# Mutating an antibody Fv against UPF0125 protein JaAD80_08780

The target is UPF0125 protein JaAD80_08780 from Burkholderiales: MAEANTPRIQVQVCHALPDSSFLRALTVPAGTTIGQAVEQSGLLQEIPGIDLAVNVVGIYGKKKPLDTVLREYDRIEVYRPLQADPKEARRRRASGKPAKA

The starting Fv has heavy (HC) and light (LC) chains, each numbered sequentially: VH: EVQLVQSGAEVKKPGASVKVSCKASGYTFSNAIMHWVRQAPGQGLEWIGGIMPVYGGTFYRRKFQGRVTMTADTSTSTVYMELSSLRSEDTAVYYCARTSPRWPTYIAYWGQGTLVTVSS VL: DVQVTQSPSSLSASVGDRVTITCRSSQSSPNEYILQLASWYLHKPGKAPQLLIYENSRRASGVPDRFSGSGSGTDFTLTISSLQPEDFATYYCQQFLYSTYTFGQGTKVEIK

In silico complex, binder last:
């Protein structure tokens, strides 16, 4: 085995709460998205309560859409589910912005 | 420049607990995993565990599960490791350590070490 | 429980010698996506460990070219091509797999 067709990049997937911890380093093809890497990491199988429609994801503390294309050494962070906070709920409703690349 | 400054040496009796602190400066605290590694006299390096300070998520080596607690105070850029039910074999230099900001699979930065002595 | 074993545990060598240290893990990555990575550290009494090699084969900043790392899977090697007086120390392999960082028992390199 001397070659690969698509360059591979190293990324990481984590989900770290006081009672739920997951950290995994991956090698994935260039062009892989956040959603794809989370699936390949085994996170959803190991922590069945995670739902990417509800859990927000990001990279190094910055929220990102699931179709974000990864860069080498990106750390994908799967956050806790959104909670109803009067200030946050009001702000989120007001911002209503569509995703933009 | 990244600096990790640990609390001073401790002397404890068997059965007690010890809490060691590590204050970080020179980087954004939320971007790193903070680790604790120890070395007992005449022994090798031993990873104890780590914490992601922003989320509070912890990763403990199985040997220490149930005896170690790691916490973080992001307002002071300080992480803590508490080890309970101390035994004489817990006598060691305890290092606070941090991975590279870009890649967390190896340890790039080390504190000065804190000697914890457990003796009757 | 992952075990990481270094060979040899100690060795005696002279300045200029080629030194090879191996590192083996008891556990392997289950597939092509999940990484298992090795790092190498130099440690002298009274000092904090110093990173030499990360991601199997990448040299850390400021580390001389005589240090090289190789390997994959469960087996990794550190090579010092021409031992220098400052290289007499204890060397540690550290493997990362899943959420854990596992150190080998160390290899003490002594002056012959």
């Amino acid at each position: 085995m001397a070659e690969a067709n698509t360059p591979r990049i190293q990324v990481q997937v984590c989900h770290a709460l006081p009672d739920s911890s997951f950290l995994r380093a991956l090698t994935v093809p260039a062009g892989t998205t956040i959603g794809q890497a989370v699936e390949q990491s085994g996170l959803l199988q190991e922590i069945p309560g995670i739902d990417l429609a509800v859990n927000v994801v990001g990279i190094y503390g910055k929220k990102k859409p699931l179709d974000t294309v990864l860069r080498e050494y990106d750390r994908i962070e799967v956050y806790r589910p959104l909670q109803a906070d009067p200030k946050e709920a009001r702000r989120r409703r007001a911002s209503g912005k569509p995703a933009k690349a | 420049e990244v600096q990790l400054v640990q609390s001073g040496a401790e002397v404890k009796k068997p059965g007690a607990s010890v809490k060691v602190s590590c204050k970080a400066s020179g980087y954004t605290f939320s971007n790193a995993i903070m680790h604790w590694v120890r070395q007992a006299p005449g022994q090798g390096l031993e990873w104890i565990g780590g914490i992601m300070p922003v989320y509070g998520g912890t990763f403990y080596r199985r040997k220490f599960q149930g005896r170690v607690t790691m916490t973080a105070d992001t307002s002071t850029s300080t992480v803590y490791m508490e080890l309970s039910s101390l035994r004489s074999e817990d006598t060691a230099v305890y290092y606070c350590a941090r991975t590279s900001p870009r890649w967390p699979t190896y340890i790039a930065y080390w504190g000065q070490g804190t000697l914890v002595t457990v003796s009757s | 429980d992952v075990q990481v074993t270094q060979s040899p545990s100690s060795l005696s060598a002279s300045v200029g010698d080629r030194v090879t240290i191996t590192c083996r893990s008891s556990q392997s990555s289950p597939n092509e996506y999940i990484l298992q990575l090795a790092s190498w550290y130099l440690h002298k009494p009274g000092k904090a460990p110093q990173l030499l090699i990360y991601e199997n084969s990448r040299r850390a900043s400021g580390v001389p070219d005589r240090f090289s790392g190789s390997g994959s899977g469960t087996d990794f090697t550190l090579t010092i091509s021409s031992l220098q007086p400052e290289d007499f120390a204890t060397y540690y392999c550290q493997q990362f797999l899943y959420s854990t960082y596992t150190f080998g028992q160390g290899t003490k390199v002594e002056i012959k």

All structures and binding changes here are computational predictions, and none has been checked by measurement.

## CDR-L1, CDR-H2 and accompanying sites

What does LC Y33N do in CDR-L1?

The mutant ranks about level with the starting design and is not kept. LC Asn33 retains the backbone hydrogen bond with target Thr27 and trades tyrosine's packing against target Gln40 for hydrogen bonds to Gln40 and Arg8. LC Glu32 loses its salt bridge to target Arg8, perhaps offsetting the gain.

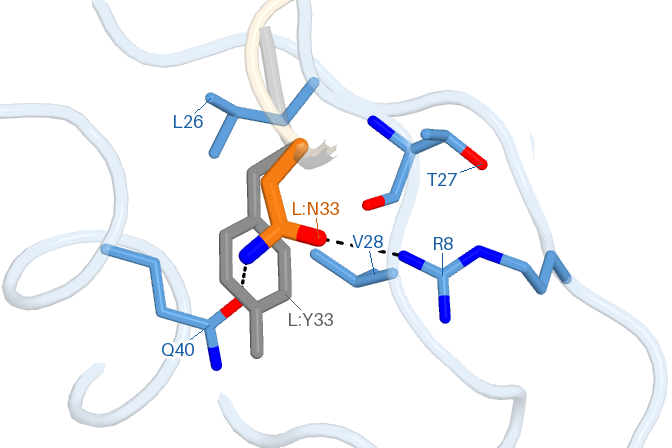
LC Y33N, with the old side chain gray, the new one orange and target residues including Arg8, Thr27 and Gln40 blue. Here and below, any dashes link polar atoms that lie close in one sampled model; the text follows the consensus of the predictions, so the two can differ.

How do HC M52Y, HC F59E and LC R58I fare together?

Predicted affinity falls sharply, so the starting design stays. In CDR-H2, HC Met52 originally rests against target Cys14, and HC Phe59 against target Ser21 and Leu23; LC Arg58 in CDR-L2 only grazes target Tyr73. The mutant cannot be placed reliably on the target. A charge beside target Leu23 may be costly, but no mutation can be singled out.

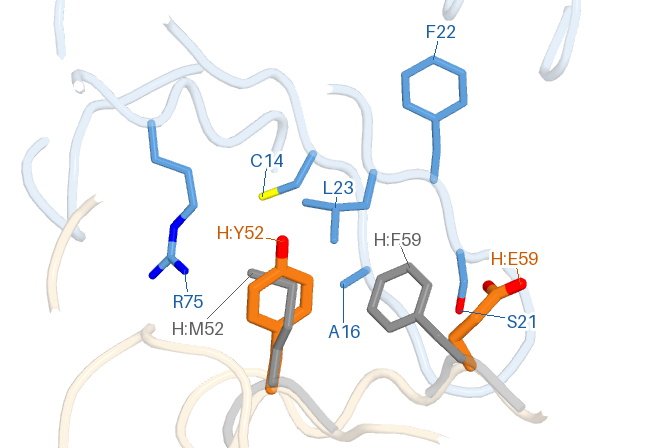
HC M52Y and F59E overlaid on the earlier pose, near target Cys14, Ser21 and Leu23.

What about glutamine in CDR-L1, with LC Y33Q?

It is predicted to be tolerated, without displacing the starting design. The backbone bond with target Thr27 survives, while packing on target Gln40 and the LC Glu32 salt bridge disappear and some HC contacts shift. Together with LC Y33N, this suggests that the backbone matters more here than the ring.

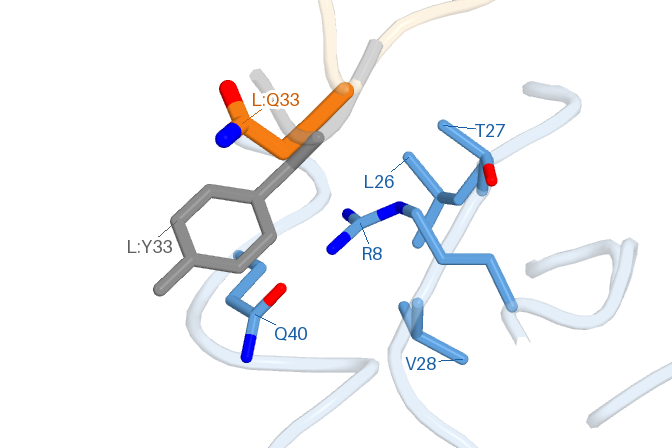
LC Y33Q beside target Arg8, Thr27 and Gln40.

What happens with HC Y55D in CDR-H2?

The modelled interaction gets weaker, and the mutation is dropped. HC Tyr55 packs against target Tyr79 and hydrogen-bonds to it and to target Glu77. Aspartate offers only a bond from its backbone to target Arg80, and its negative charge probably sits poorly near Glu77.

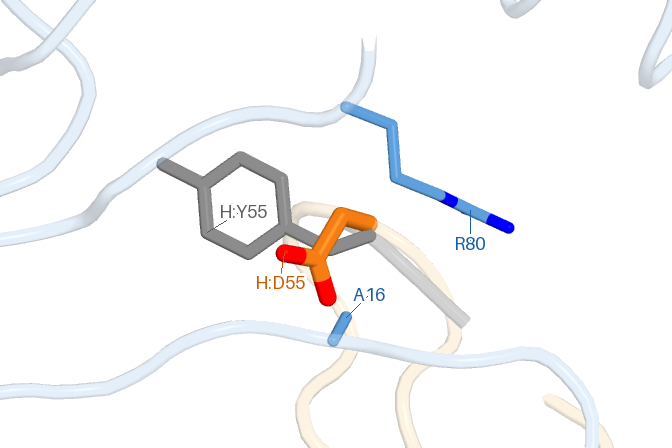
HC Y55D near target Ala16 and Arg80, with the old binder overlaid on the new pose.

And if LC E32H, L37W and S99T are combined?

This mutant ranks far worse and is set aside. In the starting design, LC Glu32 pairs with target Arg8, LC Leu37 brushes target Gln10, and LC Ser99 in CDR-L3 hydrogen-bonds to the backbone of target Leu23. Tryptophan might crowd CDR-L1, but with no dependable model of the mutant complex, the cause stays open.

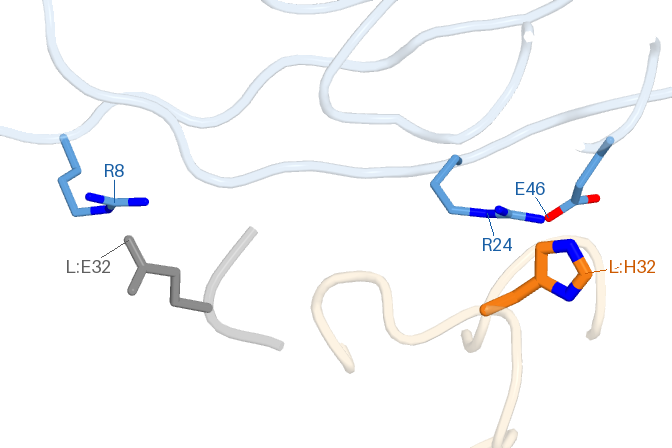
LC E32H overlaid on the earlier pose, with target Arg8, Arg24 and Glu46.

## CDR-L3

Where does LC Y98Q rank?

It ranks better and becomes the best design so far. Glutamine lies against target Arg24 as tyrosine did, and LC Asn31 gains a hydrogen bond to the backbone of target Gln40. A slimmer polar side chain may let the neighbouring loops settle more comfortably.

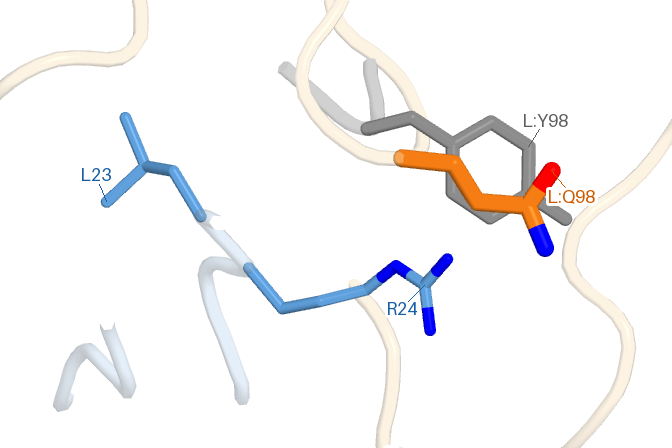
LC Y98Q beside target Leu23 and Arg24.

What does LC F96I do on that background?

Predicted affinity hardly moves, and LC Phe96 stays. Its ring touches target Ala25, whereas isoleucine makes no lasting target contact, so that packing seems to contribute little.

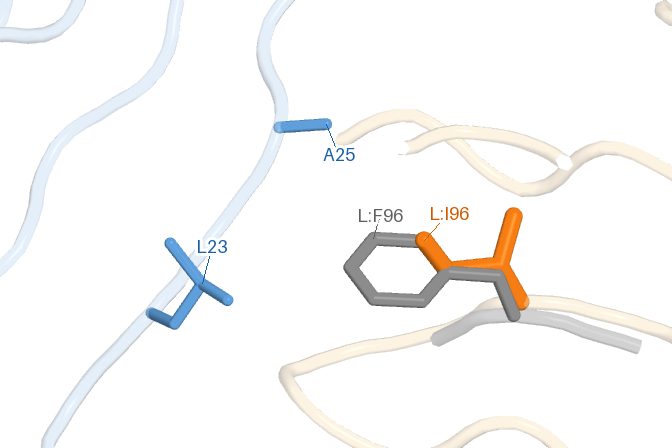
LC F96I near target Leu23 and Ala25.

## The heavy-chain loops and CDR-L1

How does HC Y55L compare?

It is predicted to be advantageous and is carried forward with LC Y98Q. In the preceding design, HC Tyr55 contacts target Cys14, Ala16, Glu77 and Tyr79; leucine keeps only the packing against Glu77. However, HC Thr58 gains hydrogen bonds to the backbone of target Leu17 and Pro18, and HC Met52 moves from target Cys14 to Ala16. A smaller side chain without aspartate's charge may let CDR-H2 fit this target loop more closely.

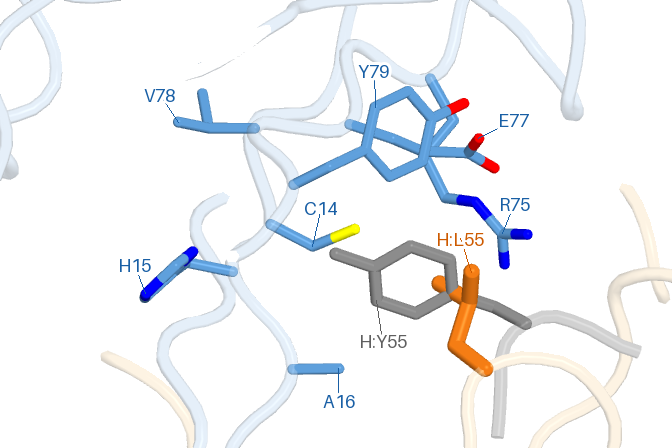
HC Y55L among target Cys14, Ala16, Glu77 and Tyr79.

What comes of adding HC G57D, LC N31Q and LC L35I?

The modelled interaction gets much weaker, and the set is not adopted. Beforehand, HC Gly57 skims target Ala16, Leu17 and Ser21, LC Asn31 bonds to target Gln40, and LC Leu35 lies against target Gln10 and Ala25 through Thr27. No trustworthy pose emerges for the mutant. Aspartate may not fit where glycine does, although the mutations' effects cannot be separated.

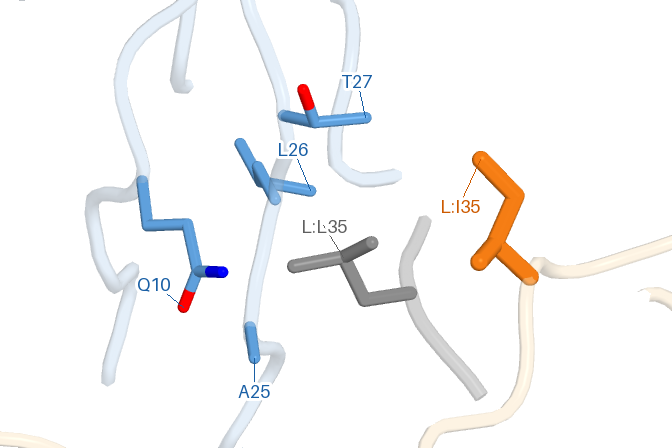
LC L35I overlaid on the earlier pose, beside target Gln10, Ala25, Leu26 and Thr27.

What is the effect of HC P104D in CDR-H3?

The ranking is essentially unchanged, so proline remains. HC Pro104 packs against target Gln12 and Leu23. Aspartate gives up Leu23 but adds hydrogen bonds to Gln12 and a salt bridge to target Arg75. Elsewhere, HC Arg102 and LC Asn31 lose hydrogen bonds, which, with the cost of stripping water from a charge, may cancel the gains.

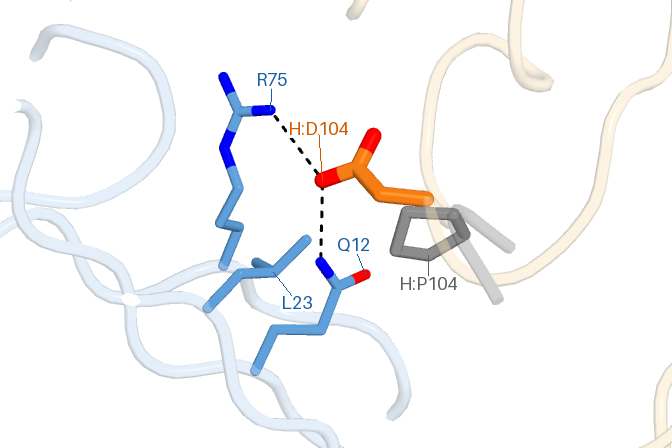
HC P104D with target Gln12, Leu23 and Arg75.

How does the charge reversal LC E32K play out?

It is predicted to be tolerated, with no clear gain, and is not kept. In the best design so far, LC Glu32 only grazes target Arg8 and Thr27, and lysine just reaches Thr27. Charge seems to matter little at so loose a contact.

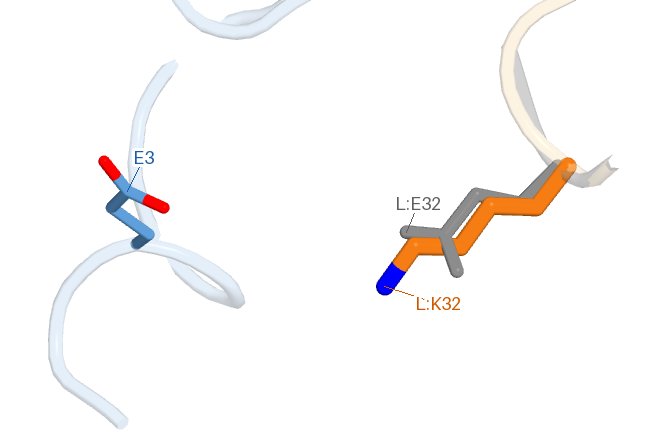
LC E32K with target Glu3.

What follows from LC I34Y, further along CDR-L1?

Predicted affinity falls, so isoleucine stays. Both side chains pack against target Arg24, Leu26 and Ser41, and tyrosine adds hydrogen bonds to Arg24 and the Ser41 backbone. These local contacts do not explain the drop. LC Asn31 does lose its bond to target Gln40, so the ring may disturb the loop.

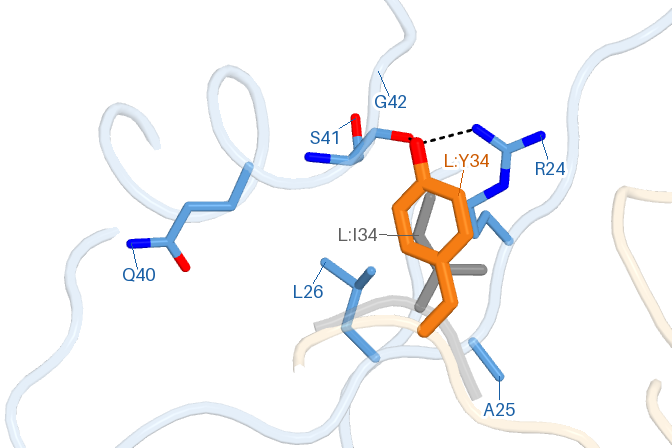
LC I34Y beside target Arg24, Leu26, Gln40 and Ser41.

## Across the light-chain loops

How do LC L35I, R58K and Y101W perform as a set?

Predicted affinity rises, and all three join the best design so far. LC Ile35 preserves leucine's packing and its backbone bond with target Ala25. LC Lys58 hydrogen-bonds to target Tyr73, which arginine scarcely reached, and LC Trp101 presses against target Leu23, which tyrosine only brushed. The credit belongs to the set, but it shows that LC L35I, also part of an earlier, much weaker-ranked mutant, can be accommodated.

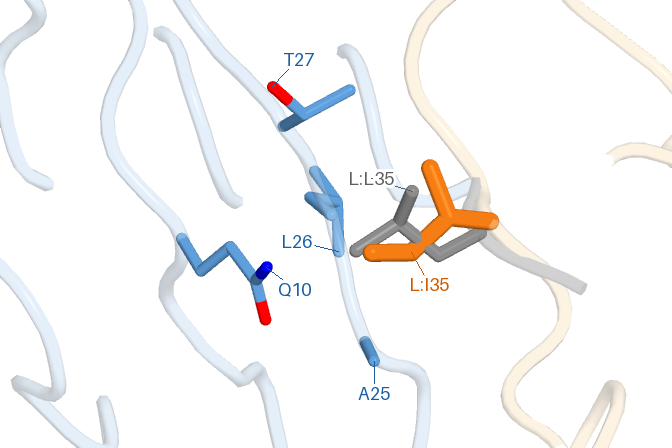
LC L35I against target Gln10, Ala25, Leu26 and Thr27.

What if LC W101F then changes the ring in CDR-L3?

That is predicted to be damaging, and tryptophan is retained. Phenylalanine has no steady hold on target Leu23. HC Phe59, LC Tyr33 and LC Gln98 also lose packing along that target strand, although LC Glu32 regains its salt bridge. The larger indole probably provides reach that both phenylalanine and tyrosine lack.

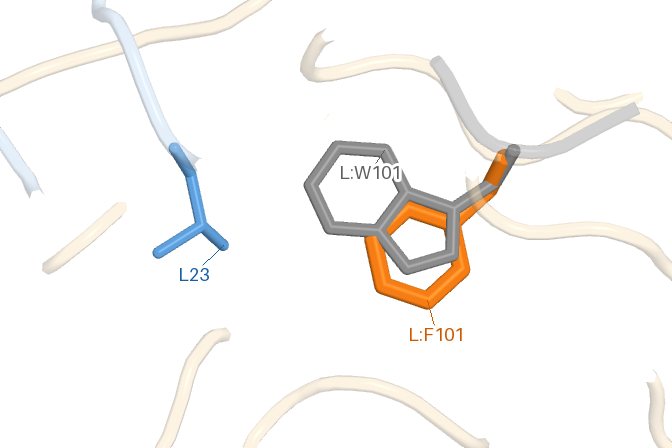
LC W101F near target Leu23.

## The tip of CDR-H2

What does HC G56K change?

The modelled interaction is about as strong as before, and glycine stays. HC Gly56 lightly touches target Leu17, Pro18 and Arg80. Lysine bonds to Arg80 through its backbone, and HC Thr58 gains a bond to the backbone of target Asp19. The lysine side chain itself appears to add little.

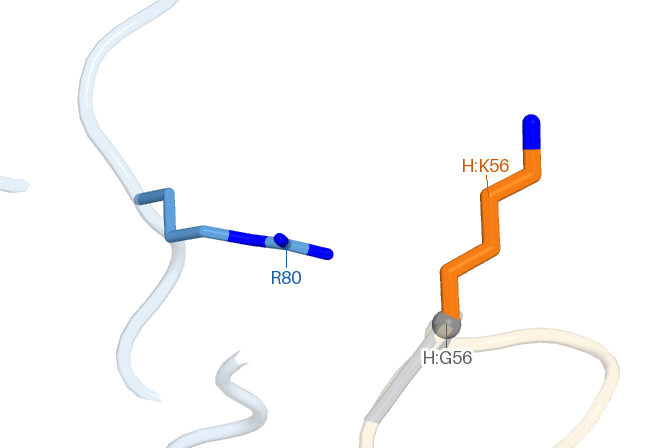
HC G56K beside target Arg80.

## The whole interface

The best design overall carries HC Y55L with LC L35I, R58K, Y98Q and Y101W. It ranks far better than the start and has a confidently predicted interface.

Its sequence is: VH: EVQLVQSGAEVKKPGASVKVSCKASGYTFSNAIMHWVRQAPGQGLEWIGGIMPVLGGTFYRRKFQGRVTMTADTSTSTVYMELSSLRSEDTAVYYCARTSPRWPTYIAYWGQGTLVTVSS VL: DVQVTQSPSSLSASVGDRVTITCRSSQSSPNEYIIQLASWYLHKPGKAPQLLIYENSKRASGVPDRFSGSGSGTDFTLTISSLQPEDFATYYCQQFLQSTWTFGQGTKVEIK

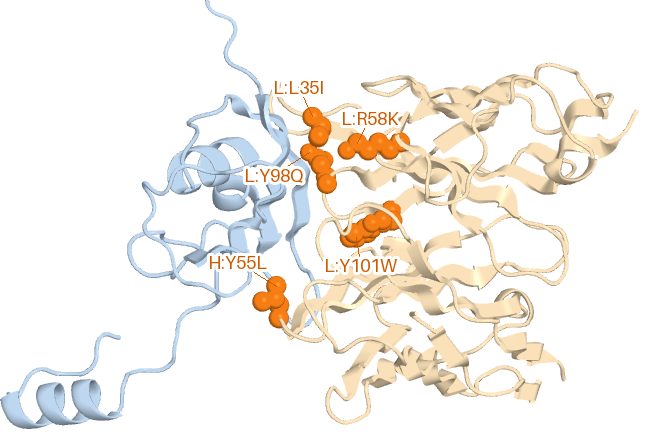
The final complex, with the target pale blue, the binder pale orange and side chains that differ from the start as orange spheres.

What does this target want from a binder?

The predictions favor backbone pairing and nonpolar packing along the target strand from Phe22 to Thr27. LC Tyr33, Ile35 and Ser99 supply the backbone bonds, while LC Trp101 and HC Phe59 cover target Leu23. Tryptophan is preferred at LC 101, and isoleucine at LC 34 and glutamine at LC 98 each outrank tyrosine.

In CDR-H2, they favor a medium-sized nonpolar residue at HC 55, with HC Thr58 bonding to the target loop from Leu17 to Ser21. HC Trp103 packs across target Gln10 through Gln12 and Tyr73, though no mutant tests it. LC Lys58 also reaches Tyr73, but is supported only as part of a set.

The predictions disfavor aspartate at HC 55, tyrosine at LC 34 and phenylalanine at LC 101. The steepest predicted losses come from combined mutations that add bulk or charge at the interface. LC 32, 33 and 96 and HC 56 and 104 tolerate the replacements tried, and extra polar contacts alone do not ensure higher predicted affinity.